# Designing an antibody Fv against a SUI1 domain-containing protein

Target, a SUI1 domain-containing protein: MSKKKNTSGIVYSTDPNFSFEREHRESAVTLPPAEQPLKVKLDTKKRAGKVVTLIDGFIGKDEDLEKLGKELKTKCGTGGSVKDGQVLIQGDYKDKIVKWLQDWGYKPALK

Starting Fv, numbered sequentially along each chain: VH: QVQLQESGPGLVKPSETLSLTCTVSGFSVSSYDLHWVRQAPGKGLEWLGVIDSDGFTDYNTPFTSRLTISVDTSKNQFSLKLSSVTAADTAVYYCARSRQKIINHWGQGTLVTVSS VL: EIVLTQSPDFQSVTPKEKVTITCRASQSLIRYLHWYQQKPDQSPKLLIKHVNILESGIPSRFSGSGSGTDFTLTINSLEAEDAATYYCQQNYDDVLTFGQGTKLEIK

Folding the sequences together gives this model.
């Protein structure tokens, strides 16, 4: 799983006379778990009839999203991806993921 | 530096297909969600659709039968085709990029007039 | 379709005044409500994401608030350069929608 290129810094940089912020991730602040507007849903449209569980709406640094994604993949024991504010977990883990997120202090919404 | 630039004909005849290209620099079209948004003269913004980094599209409901968004990774471009246009399709057309599903980079826009 | 209704449609304002623009959604958005500024003959610019998070480079006189279906953009001390049309926008659904816009002019 790879980060988006604009978050890995600086193989190429933003204009240095303008802002060091352009080298940084688009959000410099990760919201606390209770403030995260996470949504957990099932999706079949991207996987040729196989179900995936999507966790959308994360606000924060890409590295913090990767940590969340890694924890979820480890708990589920399955594959997935992390990108662009979303964690994708292979399989139907919606109910378990909602519970684990709640145990970790999140307040996820079901869609 | 992230840039998006629209190009294409500024005049299209009714019933024909409006076709626009967005050329991007500073990022790969395969790495982001890419959008088309339009604005009729003197009116508000209207979202047309998106193509995500995996190549899947979502279109605004009125456009599902007429709109095609596609990507050309070899040219680092993405495009819009809107079929069967009428005068109601006259607008400034913007291409845009989103991050975390929020549009934060816009092209400068190109006016397309639908007229005989 | 999620409908966003802004108020007012138009406001003539004096510099240094506090300006408030509202956006009402046809259903709850949680925090999936964002604000854009569009100056005459320019592309839209993202101001505020997720109700109250300022985009980088946006002056602190801009702020956002609200929850559920009722949201507010506030300009705390208007400057002449703030004359523009302001749009709320939701991405709660897969289909994005904008409010109809609120135009601010300087008296």
């Amino acid at each position: 799983m790879s980060k988006k290129k604009n978050t890995s810094g600086i193989v190429y940089s933003t204009d240095p006379n303008f802002s060091f912020e352009r080298e940084h991730r688009e959000s410099a602040v990760t919201l606390p778990p209770a403030e995260q507007p996470l949504k957990v849903k099932l999706d079949t449209k991207k996987r040729a009839g196989k179900v995936v569980t999507l966790i959308d709406g994360f606000i924060g640094k890409d590295e913090d999203l990767e940590k969340l994604g890694k924890e979820l993949k480890t708990k589920c024991g399955t594959g997935g991806s992390v990108k662009d504010g979303q964690v994708l977990i292979q399989g139907d883990y919606k109910d378990k993921i909602v519970k684990w997120l709640q145990d970790w202090g999140y307040k996820p919404a079901l869609k | 530096q992230v840039q998006l630039q629209e190009s294409g004909p500024g005049l299209v005849k009714p019933s024909e297909t409006l076709s626009l290209t967005c050329t991007v620099s500073g990022f790969s079209v395969s790495s982001y969600d890419l959008h088309w948004v339009r604005q009729a003269p003197g009116k508000g913004l209207e979202w047309l659709g998106v193509i995500d980094s995996d190549g899947f599209t979502d279109y605004n409901t009125p456009f599902t039968s007429r709109l095609t968004i596609s990507v050309d990774t070899s040219k680092n471009q993405f495009s819009l085709k809107l079929s069967s246009v009428t005068a109601a399709d006259t607008a400034v057309y913007y291409c845009a990029r989103s991050r975390q599903k929020i549009i934060n980079h816009w092209g400068q826009g190109t006016l397309v007039t639908v007229s005989s | 379709e999620i409908v966003l209704t802004q108020s007012p449609d138009f406001q003539s304002v004096t510099p240094k005044e506090k300006v408030t623009i509202t956006c009402r959604a046809s259903q709850s958005l949680i925090r999936y409500l964002h604000w854009y500024q569009q100056k005459p003959d320019q592309s839209p610019k993202l101001l505020i994401k997720h109700v109250n998070i300022l985009e980088s480079g946006i002056p602190s006189r801009f702020s956002g608030s609200g929850s559920g279906t009722d949201f507010t953009l506030t300009i705390n001390s208007l400057e002449a350069e703030d004359a523009a049309t302001y749009y709320c926008q939701q991405n709660y659904d897969d289909v994005l929608t904008f409010g109809q816009g609120t135009k601010l002019e300087i008296k």

None of these binders has been made or tested, so every structure and outcome is a computed prediction.

Variant 1. The substitutions are heavy-chain D to A at position 33 and light-chain L to W at position 96. The aspartate lies near target D84, while the leucine has no stable contact. This variant is superior to the start by the score and becomes the incumbent. Neither new residue holds the target, but the pose shifts: heavy-chain D58 pairs with target K46, and light-chain R31 meets target P37. Relieving acid-to-acid repulsion plausibly helps, though the tryptophan may contribute.

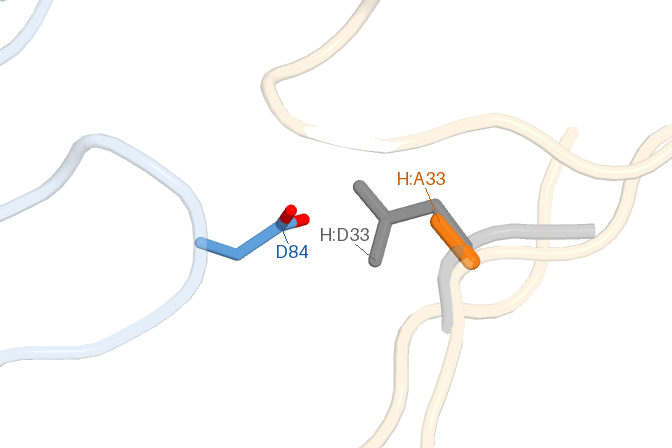
Heavy-chain D to A at position 33 near target D84, with the old side chain gray, the new orange and the target blue. In every panel, a dashed line is a polar contact in that particular model; the description keeps to bonds found in a majority of the models.

Variant 2. Heavy-chain F to Y at position 56 accompanies light-chain R to F at position 31 and H to M at position 50. The originals rest against target K46 and R47, P37, and I59, respectively. By the score, the result is inferior to the incumbent. The light-chain contacts survive, but the tyrosine misses target R47, a possible cost.

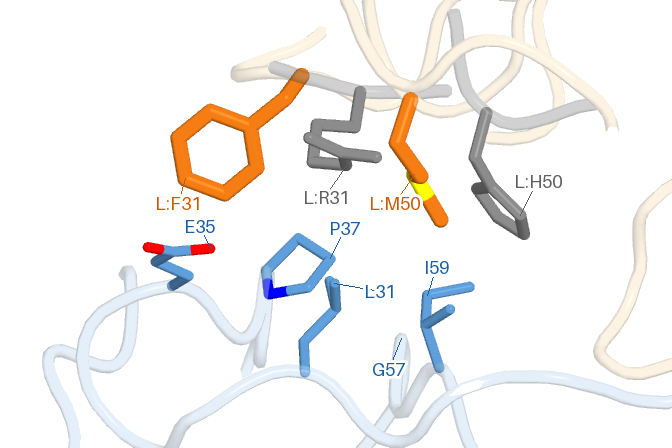
Light-chain H to M at position 50 and R to F at position 31, with target P37 and I59.

Variant 3. Heavy-chain S to N at position 53 alters a residue grazing target K83, and light-chain R to E at position 31 alters one lying against target P37. The pair is far inferior by the score. The asparagine still only grazes its neighbor, while the glutamate nearly loses the proline, perhaps repelled by nearby target E35.

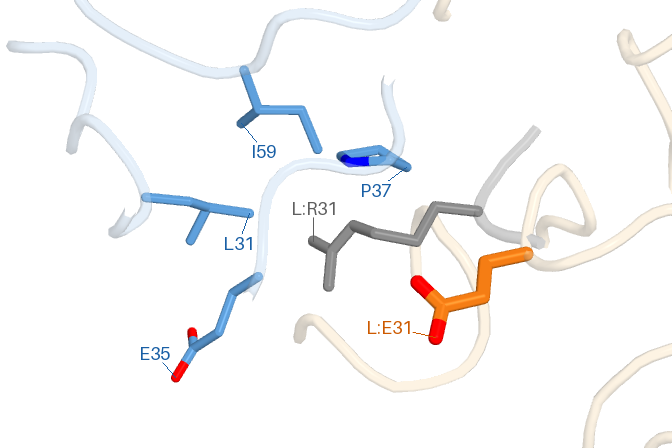
Light-chain R to E at position 31, with target E35 and P37.

Variant 4. The heavy chain takes D to T at position 52, which lacks a steady partner, and F to D at position 56, which covers target K46 and R47. This proves inferior by the score. The new aspartate pairs with target K46, but heavy-chain D54 and D58 lose their salt bridges, suggesting that another acid merely competes with its neighbors.

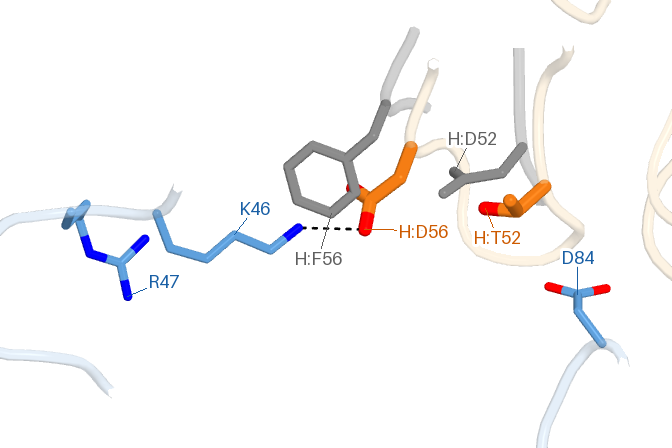
Heavy-chain F to D at position 56 and D to T at position 52, with target K46, R47 and D84.

Variant 5. Heavy-chain Q to N at position 100 and K to N at position 101 join light-chain H to A at position 50. The glutamine contacts target D62, D84 and G85, the lysine target D56, and the histidine target I59. The variant is far inferior by the score. No reliable pose emerges, so the cause is uncertain, though shorter side chains may fail to reach these partners.

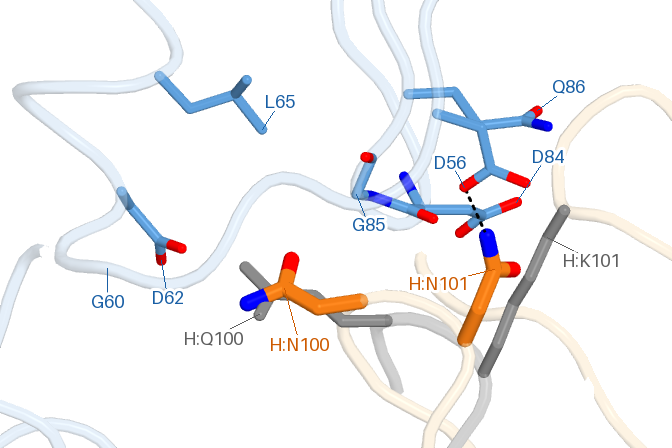
Heavy-chain Q to N at position 100 and K to N at position 101, with target D56, D62 and D84.

Variant 6. The light chain receives Y to D at position 32 and S to Y at position 56. The original tyrosine hydrogen-bonds to the target P37 backbone and lies against target P37, K39 and G57; the serine brushes target E23 and R25. By the score, this is inferior. The aspartate pairs with target K39, and the new tyrosine finds no partner. One salt bridge probably cannot replace the ring's packing and hydrogen bond.

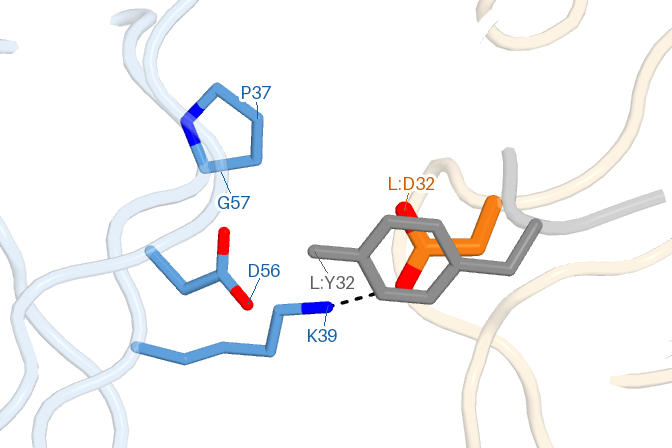
Light-chain Y to D at position 32, with target P37, K39 and G57.

Variant 7. The heavy-chain substitutions are D to N at position 54, R to K at position 99 and Q to L at position 100. The aspartate pairs with target K83, the arginine with target E26 and D62, and the glutamine hydrogen-bonds to target D62 and D84. Together they are far inferior by the score. The complex cannot be placed confidently, so lost polar pairing is only a guess.

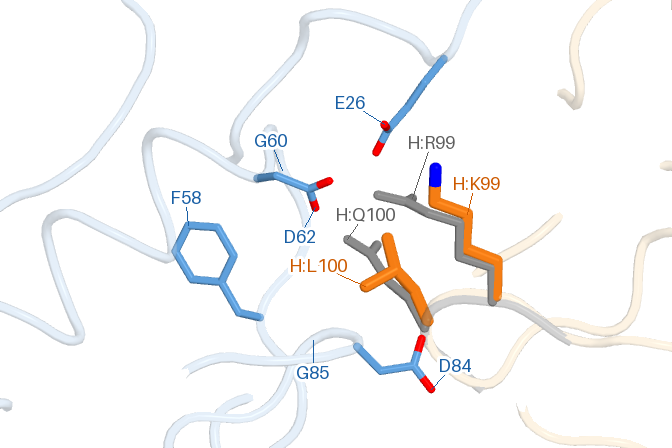
Heavy-chain Q to L at position 100 and R to K at position 99, overlaid on the earlier pose near target E26 and D62.

Variant 8. Heavy-chain F to I at position 56 replaces the ring against target K46 and R47, and light-chain Y to H at position 92 replaces the one against target K39. The outcome is inferior by the score. The isoleucine reaches only target K46, and the histidine keeps just a backbone hydrogen bond. Larger rings may better cover these long basic side chains.

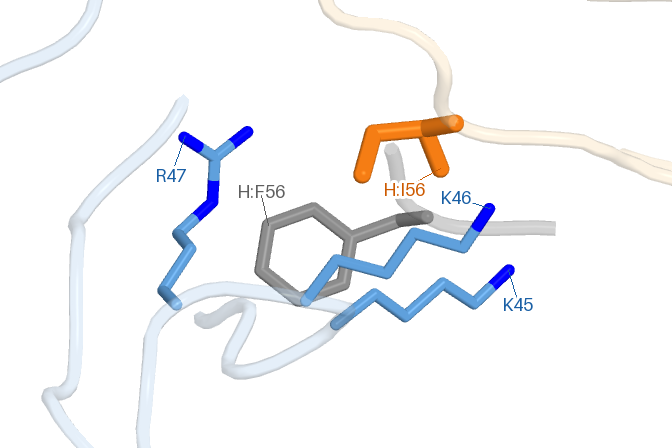
Heavy-chain F to I at position 56, with target K46 and R47.

Variant 9. Light-chain I to V at position 53 trims a residue skimming target I59, while Y to G at position 92 removes that chain's ring against target K39. The design is inferior by the score. The valine loses contact and the glycine retains only the backbone hydrogen bond, again suggesting that side-chain packing matters.

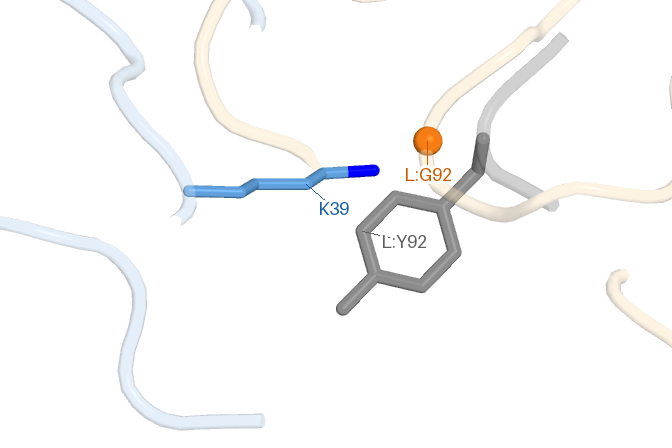
Light-chain Y to G at position 92, with target K39.

Variant 10. Heavy-chain S to D at position 53 comes with K to N at position 101. The serine grazes target K83, and the lysine pairs with target D56. By the score, the combination is inferior. The aspartate gains a salt bridge to target K83, but the asparagine scarcely reaches target D56, a loss that may outweigh the gain.

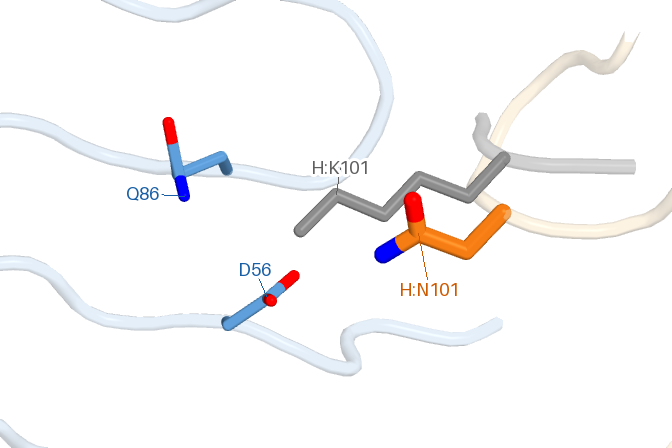
Heavy-chain K to N at position 101, with target D56 and Q86.

Variant 11. The heavy chain takes D to E at position 52, which has no lasting contact, and S to T at position 53, beside target K83. Superior by the score, this becomes the incumbent. The threonine's contact stays slight, but the glutamate pairs with target K46, plausibly through its longer reach. The shifted pose also brings light-chain I30 against target A109 and breaks the bridge between heavy-chain K101 and target D56.

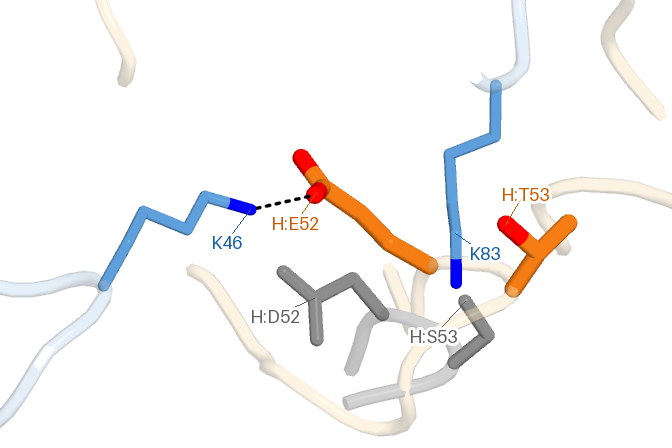
Heavy-chain S to T at position 53 and D to E at position 52, with target K46 and K83.

Variant 12. Heavy-chain F to T at position 56 accompanies Q to R at position 100. The ring covers target K46, and the glutamine now contacts target I59, G60, D84 and G85. The result is about level by the score, so the incumbent stays. The arginine adds a salt bridge to target D62, while the threonine hardly meets target K46 and heavy-chain E52 loses its bridge there. These effects may cancel.

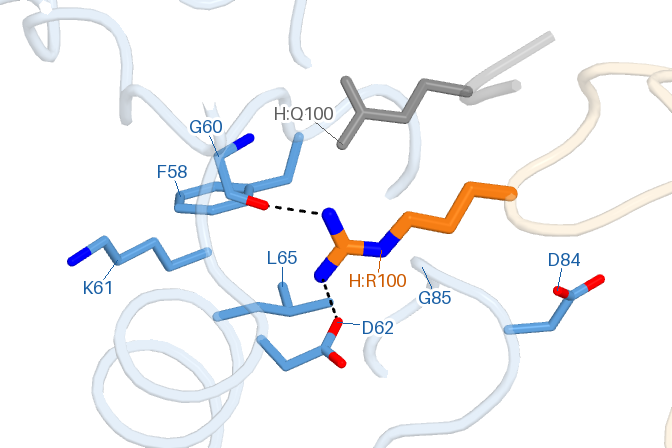
Heavy-chain Q to R at position 100, with target G60, D62 and D84.

Variant 13. The heavy chain receives G to L at position 26 and F to Q at position 27, both brushing target F20, plus Q to V at position 100, whose contacts are as just described. This is far inferior by the score. The first two lose contact, and the valine cannot hydrogen-bond to the target G60 backbone as glutamine does, a likely contributor.

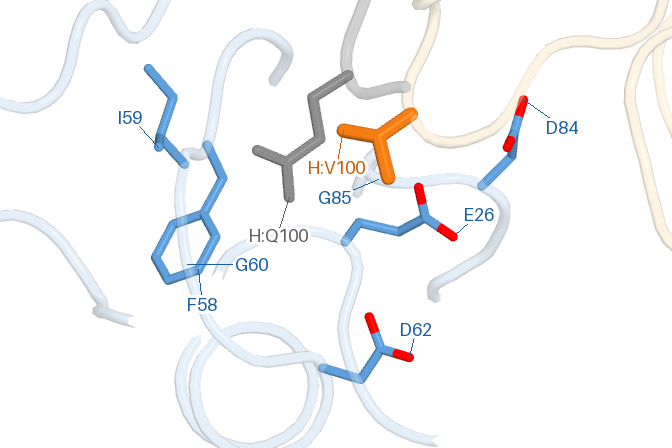
Heavy-chain Q to V at position 100, with target G60, D84 and G85.

Variant 14. Heavy-chain R to G at position 99 joins light-chain I to F at position 53. The arginine engages target D62 and the G60 backbone; the isoleucine skims target L31 and I59. By the score, the variant is far inferior. With no dependable pose, the contacts offer no explanation, though glycine removes a charge and could loosen the loop.

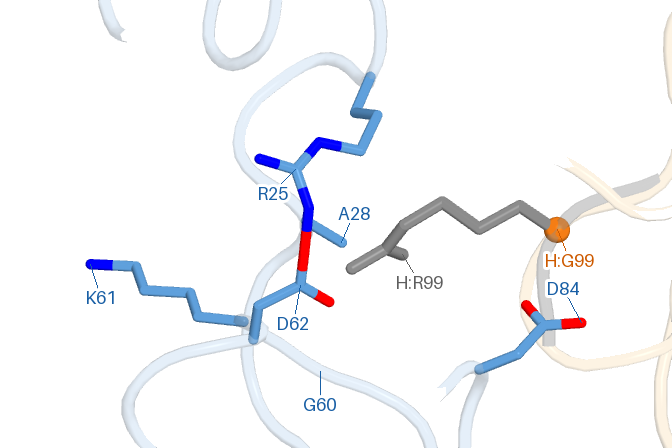
Heavy-chain R to G at position 99, overlaid on the earlier pose near target G60 and D62.

Variant 15. The heavy-chain substitutions are R to V at position 97, which has no regular target partner, and R to K at position 99, which holds target G60 and D62. They prove far inferior by the score. The lysine loses both contacts and merely brushes target D84. Positive charge alone seems insufficient, although the valine may also disturb the loop.

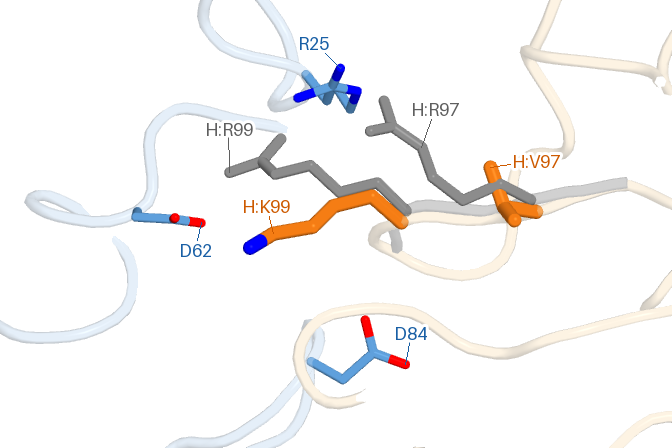
Heavy-chain R to K at position 99 and R to V at position 97 near target D62 and D84, with the old binder overlaid on the new pose.

Variant 16. The heavy chain takes E to D at position 52, R to H at position 99 and Q to R at position 100. The glutamate pairs with target K46, the arginine with target D62, and the glutamine hydrogen-bonds to target G60 and D84. The variant is superior by the score and replaces the incumbent. The aspartate and histidine make little or no contact, but the new arginine keeps the glutamine's hydrogen bonds and takes over target D62, probably making the old arginine dispensable. Heavy-chain D54 and F56 also gain target R47.

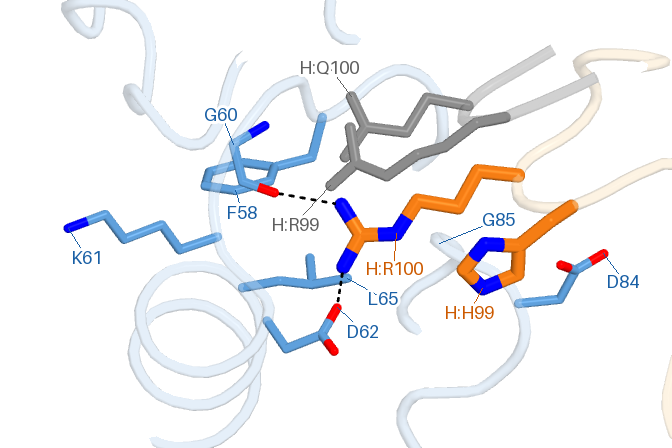
Heavy-chain Q to R at position 100 and R to H at position 99, with target G60, D62 and D84.

Variant 16 is the best overall, far superior to the start by the score, with a confidently predicted interface. It carries heavy-chain A33, T53, H99 and R100 and light-chain W96, with heavy-chain D52 restored.

Final Fv: VH: QVQLQESGPGLVKPSETLSLTCTVSGFSVSSYALHWVRQAPGKGLEWLGVIDTDGFTDYNTPFTSRLTISVDTSKNQFSLKLSSVTAADTAVYYCARSHRKIINHWGQGTLVTVSS VL: EIVLTQSPDFQSVTPKEKVTITCRASQSLIRYLHWYQQKPDQSPKLLIKHVNILESGIPSRFSGSGSGTDFTLTINSLEAEDAATYYCQQNYDDVWTFGQGTKLEIK

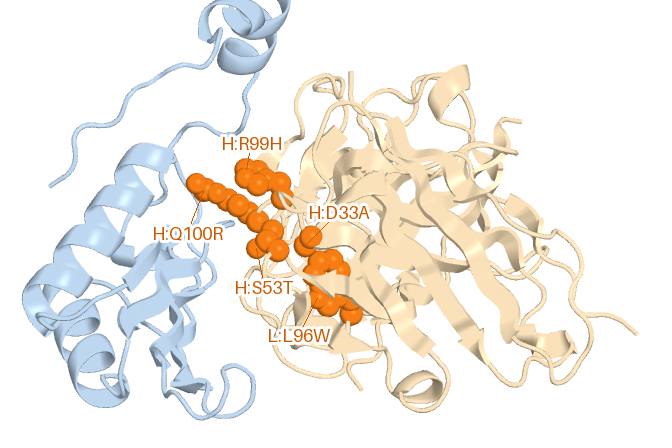
The final complex, with the target pale blue, the binder pale orange and side chains that differ from the start as orange spheres.

Against this target, the predictions favor a basic CDR-H3: an arginine at heavy-chain position 99 or 100 reaching target D62, a hydrogen-bond donor for the target G60 backbone, and heavy-chain K101 near target D56. In CDR-H2, they favor the acids D54 and D58 around aromatic F56, facing target K46, R47 and K83. On the light chain, they favor R31, Y32 and Y92 covering the target P37 and K39 patch, H50 against target I59, and acidic D94 beside target K41.

Because the substitutions come in groups, individual lessons remain inferences. Still, the predictions argue against placing an acid near target D84, shrinking the contacting rings, putting an aliphatic residue at heavy-chain position 100, or leaving target D62 without an arginine.